User: Which surface of the target, a PadR N-terminal domain-containing transcription regulator, does this 89-residue minibinder cover?

Target: MKIENTKAQMRKGVLEYCILSILRDEDAYVAEILDTLKDAKLLVVEGTIYPLLTRLKNAGLLSYRWEESTSGPPRKYYGLTETGKLFLKELSSTWDDLHNAVTKVTTKKTKQDE

Starting binder: GLEELRKKQFDAIMEADERGDKKGVKDAIFNSYVEASKIAEREAEEILAEVEDDEDEEIADEKIEELYLEYKAAADEAVEEYRRERRRR

Co-folded model of the target and the binder:
Amino acid sequence: MKIENTKAQMRKGVLEYCILSILRDEDAYVAEILDTLKDAKLLVVEGTIYPLLTRLKNAGLLSYRWEESTSGPPRKYYGLTETGKLFLKELSSTWDDLHNAVTKVTTKKTKQDE
Amino acid sequence: GLEELRKKQFDAIMEADERGDKKGVKDAIFNSYVEASKIAEREAEEILAEVEDDEDEEIADEKIEELYLEYKAAADEAVEEYRRERRRR
């Protein structure tokens, strides 16, 4: 068993939810999304963001526009579509349920379930 | 390929500059990045369409990352080549 592959797979399932959550609060450039994920220690290599953004856009959950920059290359500015906003609401509920379920299974049973 | 794209982008920027069209230069630079991104996106979609399992997905992710970086680098080089040429004038 390759532990680094297992760690990567665990994080990857959550990263899409995190990206959608970042964009719920405000539209963002790729660099800002990366910075947020790196600050939270969710993204260890810069290269995994583009596949995730591609998948989310292909699913109709994100859109982007180009923004000119006065000092550098133009940048993609991402936001949630209406479908993306609705999808995120369902994901948030599902995440809460998943988090509770995983915690119940993986935590010592000194607190018995009710 | 990427070298052909870089030369094409450089030529488009230089043509606008030779006309004295400052807006045309900015537009050509902007379009260079947009075209590079669109090509990378189309190729990334083709790669994703072939993914069947987790190992294929990991390989695809690495390829997609390289695509975006390579196409952006081509646009960056076309712009840098233009800036070097402008400094010689």

Model: It covers a helical patch and the neighbouring strands and loops. The binder's second helix runs from target W66, P73 and P74 across to K57 and N58, while its third lies against target Y50, P51 and R55. All structures and binding outcomes here are computed, not measured.

User: Give a verdict on binder substitution Y68F: tighter, looser, or the same binding?

Model: Tighter, by prediction, so this variant becomes the current lead. The ring still rests on target Y50 but gives up its hydrogen bond to target T54. Binder E65 gains contact with target Y50 and P51, including a hydrogen bond to the Y50 backbone. Removing the hydroxyl may let the helix settle more favorably.

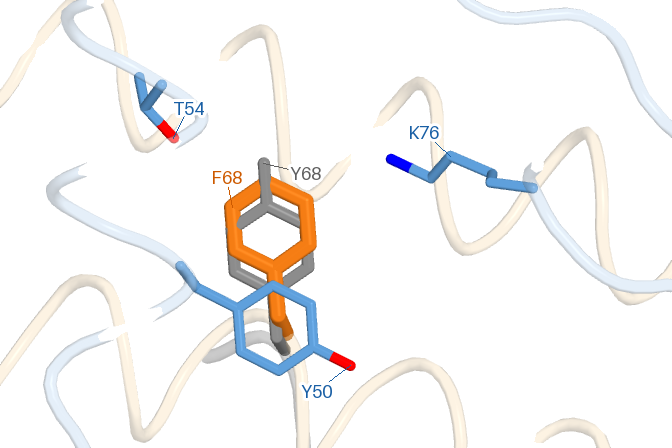
Y68F is shown near target Y50, T54 and K76, with the old side chain gray, the new one orange and target residues blue. Dashes in these pictures mark polar contacts in a single prediction; the text goes by what most predictions agree on, which may be fewer bonds.

User: Say what E65W does to the interaction with the target.

Model: It loosens the predicted interaction. Glutamate lies along target G47, T48, Y50 and P51 and hydrogen bonds to the backbone of I49 and Y50. Tryptophan touches only G47, probably being too bulky to nestle there.

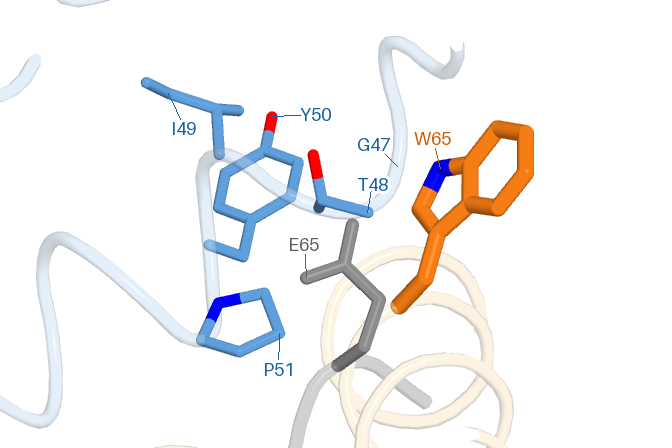
E65W is shown beside target G47 through P51.

User: Is the E57Y variant worse at binding than the current lead?

Model: Yes, it is predicted to be far worse. Tyrosine still touches target R55 but cannot keep glutamate's salt bridge, suggesting that the charge matters. Binder L48 also loses target T54, and binder E65 its bond to the target Y50 backbone.

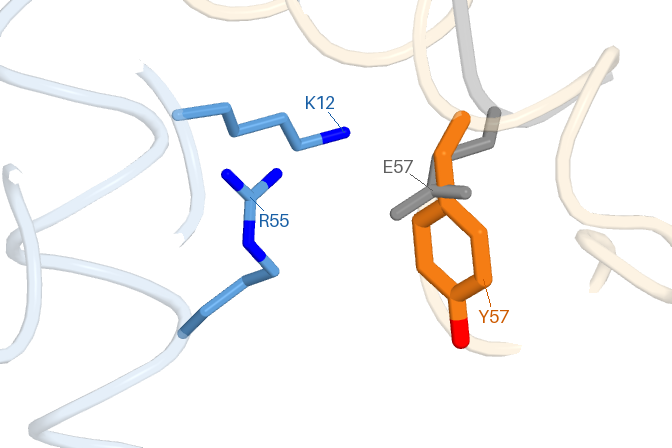
E57Y is shown with target K12 and R55.

User: How would you characterise the impact of Y33M on the bound state?

Model: The modelled bound state is greatly destabilised. Both side chains meet target P73 and P74, but a flat aromatic ring probably suits prolines better than flexible methionine does. Farther away, binder E65 loses its hold on target Y50 and P51.

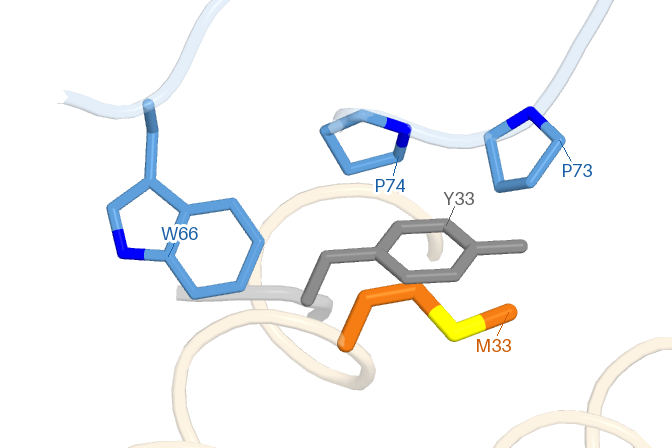
Y33M is shown with target W66, P73 and P74.

User: Could L48K with R83K cost the binder some of its grip?

Model: Yes, the predicted grip loosens sharply, and the variant has no reliable placement. In the current lead, binder L48 rests against target T54 and R55, while binder R83 makes no lasting contact. A lysine beside positively charged R55 is the likelier problem, though neither substitution is tested alone.

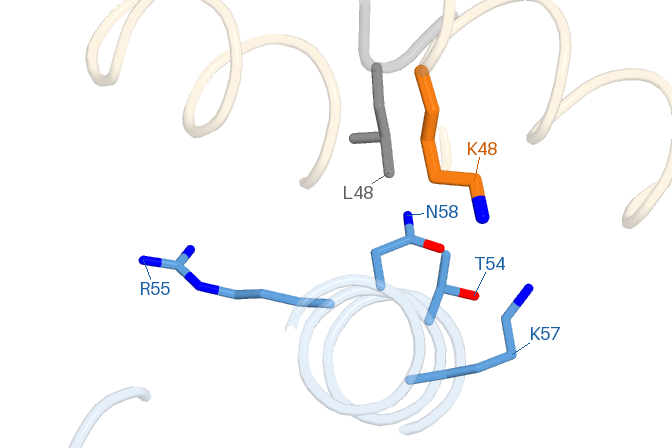
L48K is shown with target T54, R55, K57 and N58.

User: Should F30I with V34A be considered a downgrade from the current lead?

Model: Yes, a predicted downgrade. Binder position 30 still meets target W66, E68 and P74, and position 34 still meets W66, though binder L48 loses target T54. The smaller side chains may cover this patch less fully, but their effects cannot be separated.

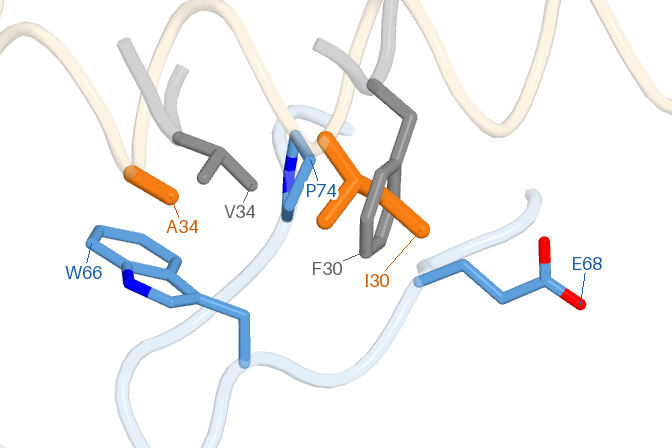
F30I and V34A are shown with target W66, E68 and P74.

User: What is the verdict on L69Y: tighter, looser, or the same?

Model: About the same in the predictions, so the current lead stays. This third-helix leucine only grazes target Y50, and tyrosine finds no consistent contact, so little seems to be lost or gained.

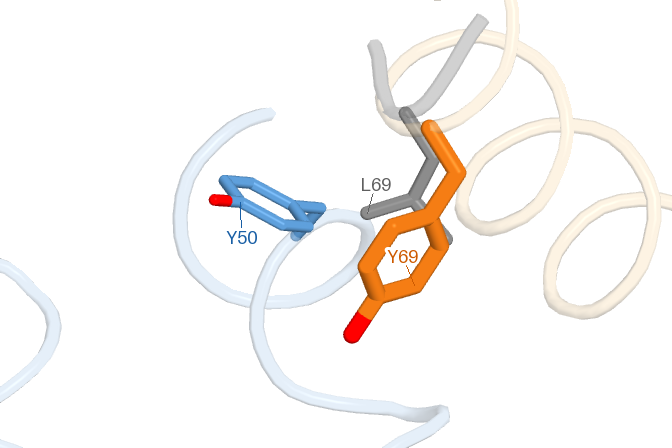
L69Y is shown beside target Y50.

User: Say what E41R with E57K does to the interaction.

Model: It greatly loosens the computed interaction, leaving no dependable bound structure. In the current lead, binder E41 hydrogen bonds to target Y64 and forms a salt bridge with target K76, while binder E57 pairs with target R55. Reversing both charges plausibly turns attraction into repulsion, with each one's share unknown.

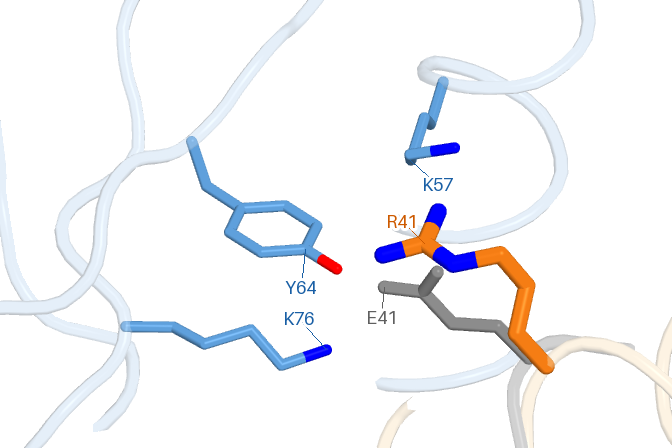
E41R is shown near target K57, Y64 and K76, with the variant laid onto the earlier design's pose.

User: Is the variant with A44G and E65T worse at binding than the current lead?

Model: No, they are predicted to be comparable, and the pair is not kept. Binder position 44 only brushes target T54 either way. Threonine touches target G47 and hydrogen bonds to its backbone, which may offset losing glutamate's broader contacts along T48 to P51.

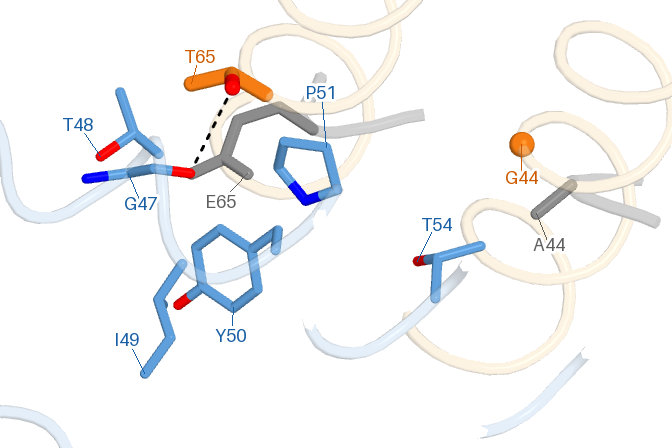
E65T and A44G are shown with target G47 through P51 and T54.

User: How does S37Q affect the bound state?

Model: The modelled bound state is destabilised. Like serine, glutamine touches target W66 and hydrogen bonds to target K76, and it also leans against that lysine. However, binder E65 loses target Y50 and P51, so the longer side chain may nudge the binder out of position.

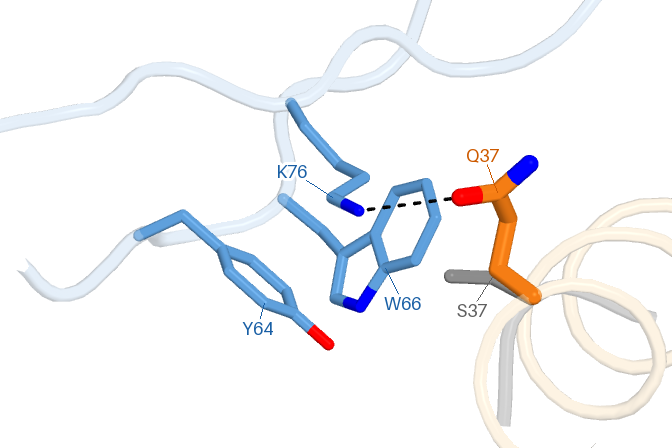
S37Q is shown with target Y64, W66 and K76.

User: Could S37G cost the binder some grip?

Model: Yes, the grip is expected to loosen. Glycine loses the hydrogen bond to target K76 and scarcely reaches target W66. Its flexibility may also weaken the binder's second helix.

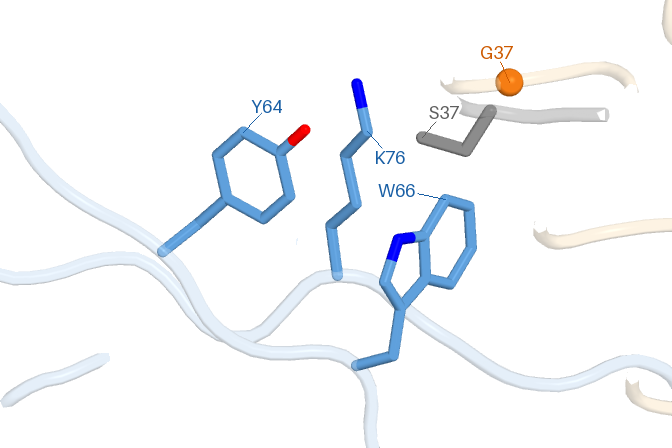
S37G is shown with target Y64, W66 and K76.

User: Would F68L with D76F count as a downgrade?

Model: Yes, a computed downgrade. Leucine still meets target Y50, while binder position 76 loses its faint contact with target P73. Binder E65 also lets go of target Y50, and binder L48 of target T54. An aromatic ring at binder position 68 may seat the helix better, but the paired change leaves that uncertain.

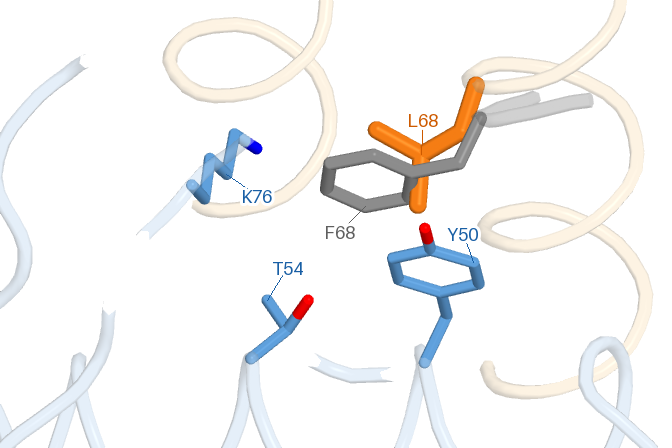
F68L is shown with target Y50, T54 and K76.

User: Give a verdict on F30W: tighter, looser, or the same?

Model: Predicted binding is about the same, so phenylalanine stays. Tryptophan keeps the contacts with target W66, E68 and P74 and also reaches E67. There appears to be room for a larger ring, but no clear reward.

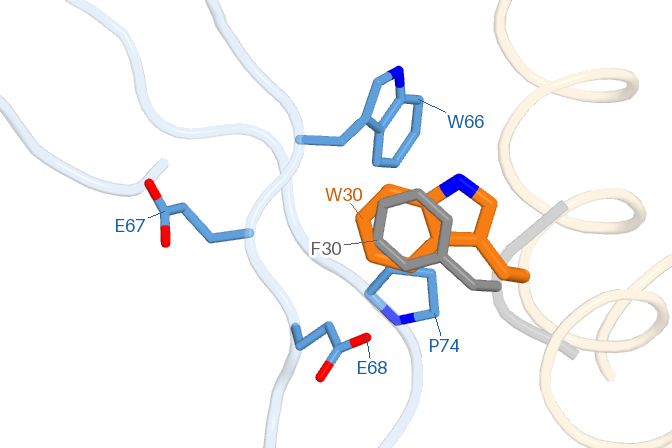
F30W is shown with target W66, E67, E68 and P74.

User: What does E41L do to the interaction?

Model: It loosens the predicted interaction severely, and the binder cannot be placed with confidence. Leucine can replace neither glutamate's hydrogen bond to target Y64 nor its salt bridge with target K76. This suggests that losing the acid is costly even without a charge reversal.

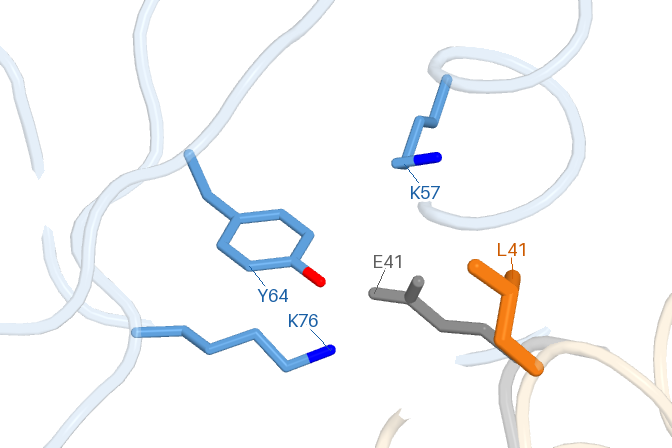
E41L is shown near target K57, Y64 and K76, with the variant laid onto the earlier design's pose.

User: Is the I64W variant worse at binding than the current lead?

Model: Yes, far worse by prediction. Isoleucine sits against target Y50 and P51, whereas the tryptophan variant yields no trustworthy arrangement. Its large ring probably crowds a closely fitted spot.

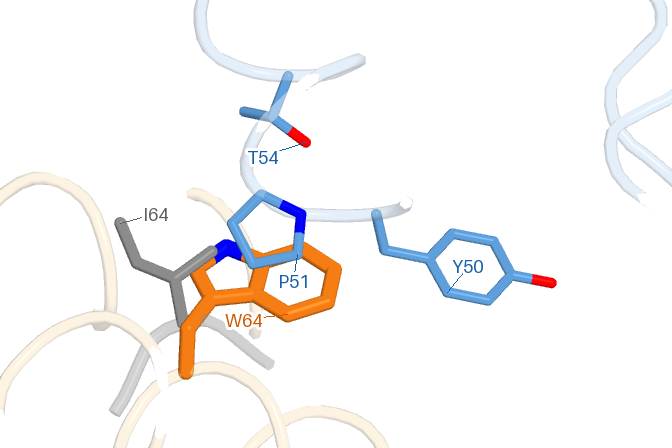
I64W is shown with target Y50, P51 and T54.

User: How would you characterise the impact of E45D on the bound state?

Model: The modelled bound state is stabilised, and E45D joins Y68F in the current lead. Glutamate only skims target K57 and N58, while aspartate hydrogen bonds to N58. The shorter side chain seems to position its carboxylate better, although binder L48 loses contact with target T54.

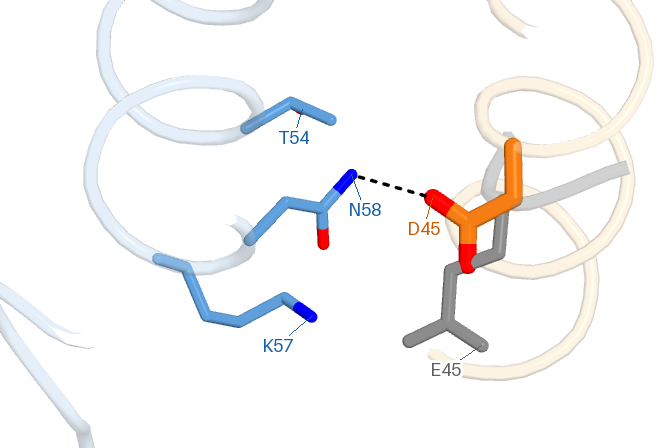
E45D is shown with target T54, K57 and N58.

User: Could S37D with E65Q cost the binder some of its grip?

Model: No, the predicted grip tightens, and both are kept. Binder D37 stays against target W66 and replaces serine's hydrogen bond to target K76 with a salt bridge, while binder E41 switches its salt bridge from K76 to target K57. Binder Q65 loses contact with target T48 but keeps the backbone hydrogen bonds to I49 and Y50 and adds one to E46, plausibly because an amide can donate as well as accept. Neither substitution can be credited alone.

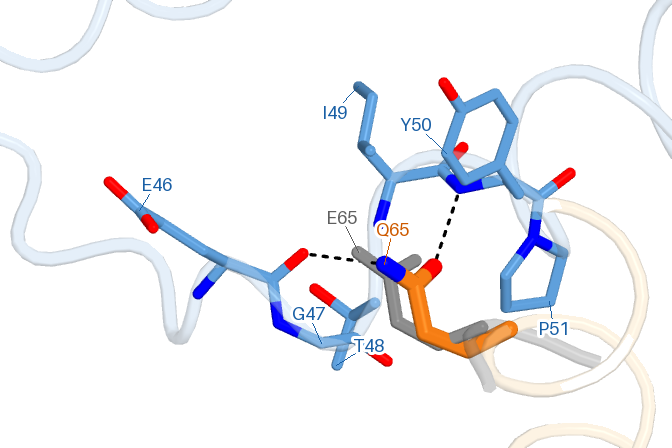
E65Q is shown beside target E46 through P51.

User: Which design is best overall?

Model: The one carrying S37D, E45D, E65Q and Y68F. It is predicted to bind far better than the starting design, with a confidently modelled interface.

Final binder: GLEELRKKQFDAIMEADERGDKKGVKDAIFNSYVEADKIAEREADEILAEVEDDEDEEIADEKIQELFLEYKAAADEAVEEYRRERRRR

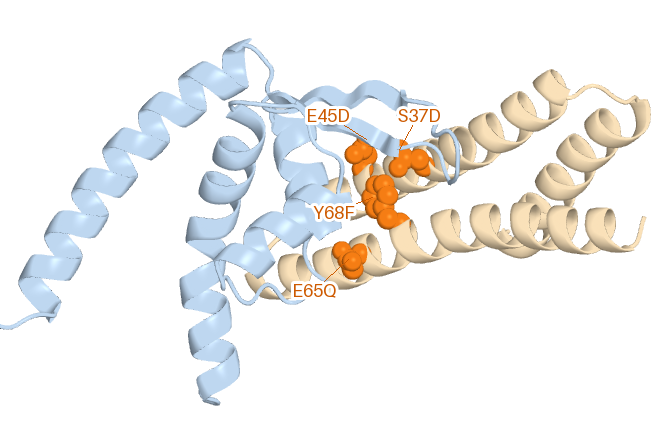
The whole final complex is shown with the target pale blue, the binder pale orange and the side chains that differ from the start as orange spheres.

User: What does this target want from a binder?

Model: The predictions favor acids facing its basic and polar residues: binder D37 at target K76, binder E41 at target K57 and Y64, binder D45 at target N58, and binder E57 and D61 at target R55.

They also favor well-fitted nonpolar contacts. Aromatic rings at binder positions 30 and 33, together with V34, cover target W66, P73 and P74, while binder I64 and F68 meet target P51 and Y50. Binder position 65 appears to suit a polar side chain that can hydrogen bond to the target backbone between E46 and Y50.

On the binder, the predictions argue against removing the acids at 41 or 57, putting tryptophan at 64 or 65, using methionine at 33, or using glycine or glutamine at 37. Paired substitutions warn more tentatively against lysine at 48 and smaller aliphatic side chains at 30, 34 and 68.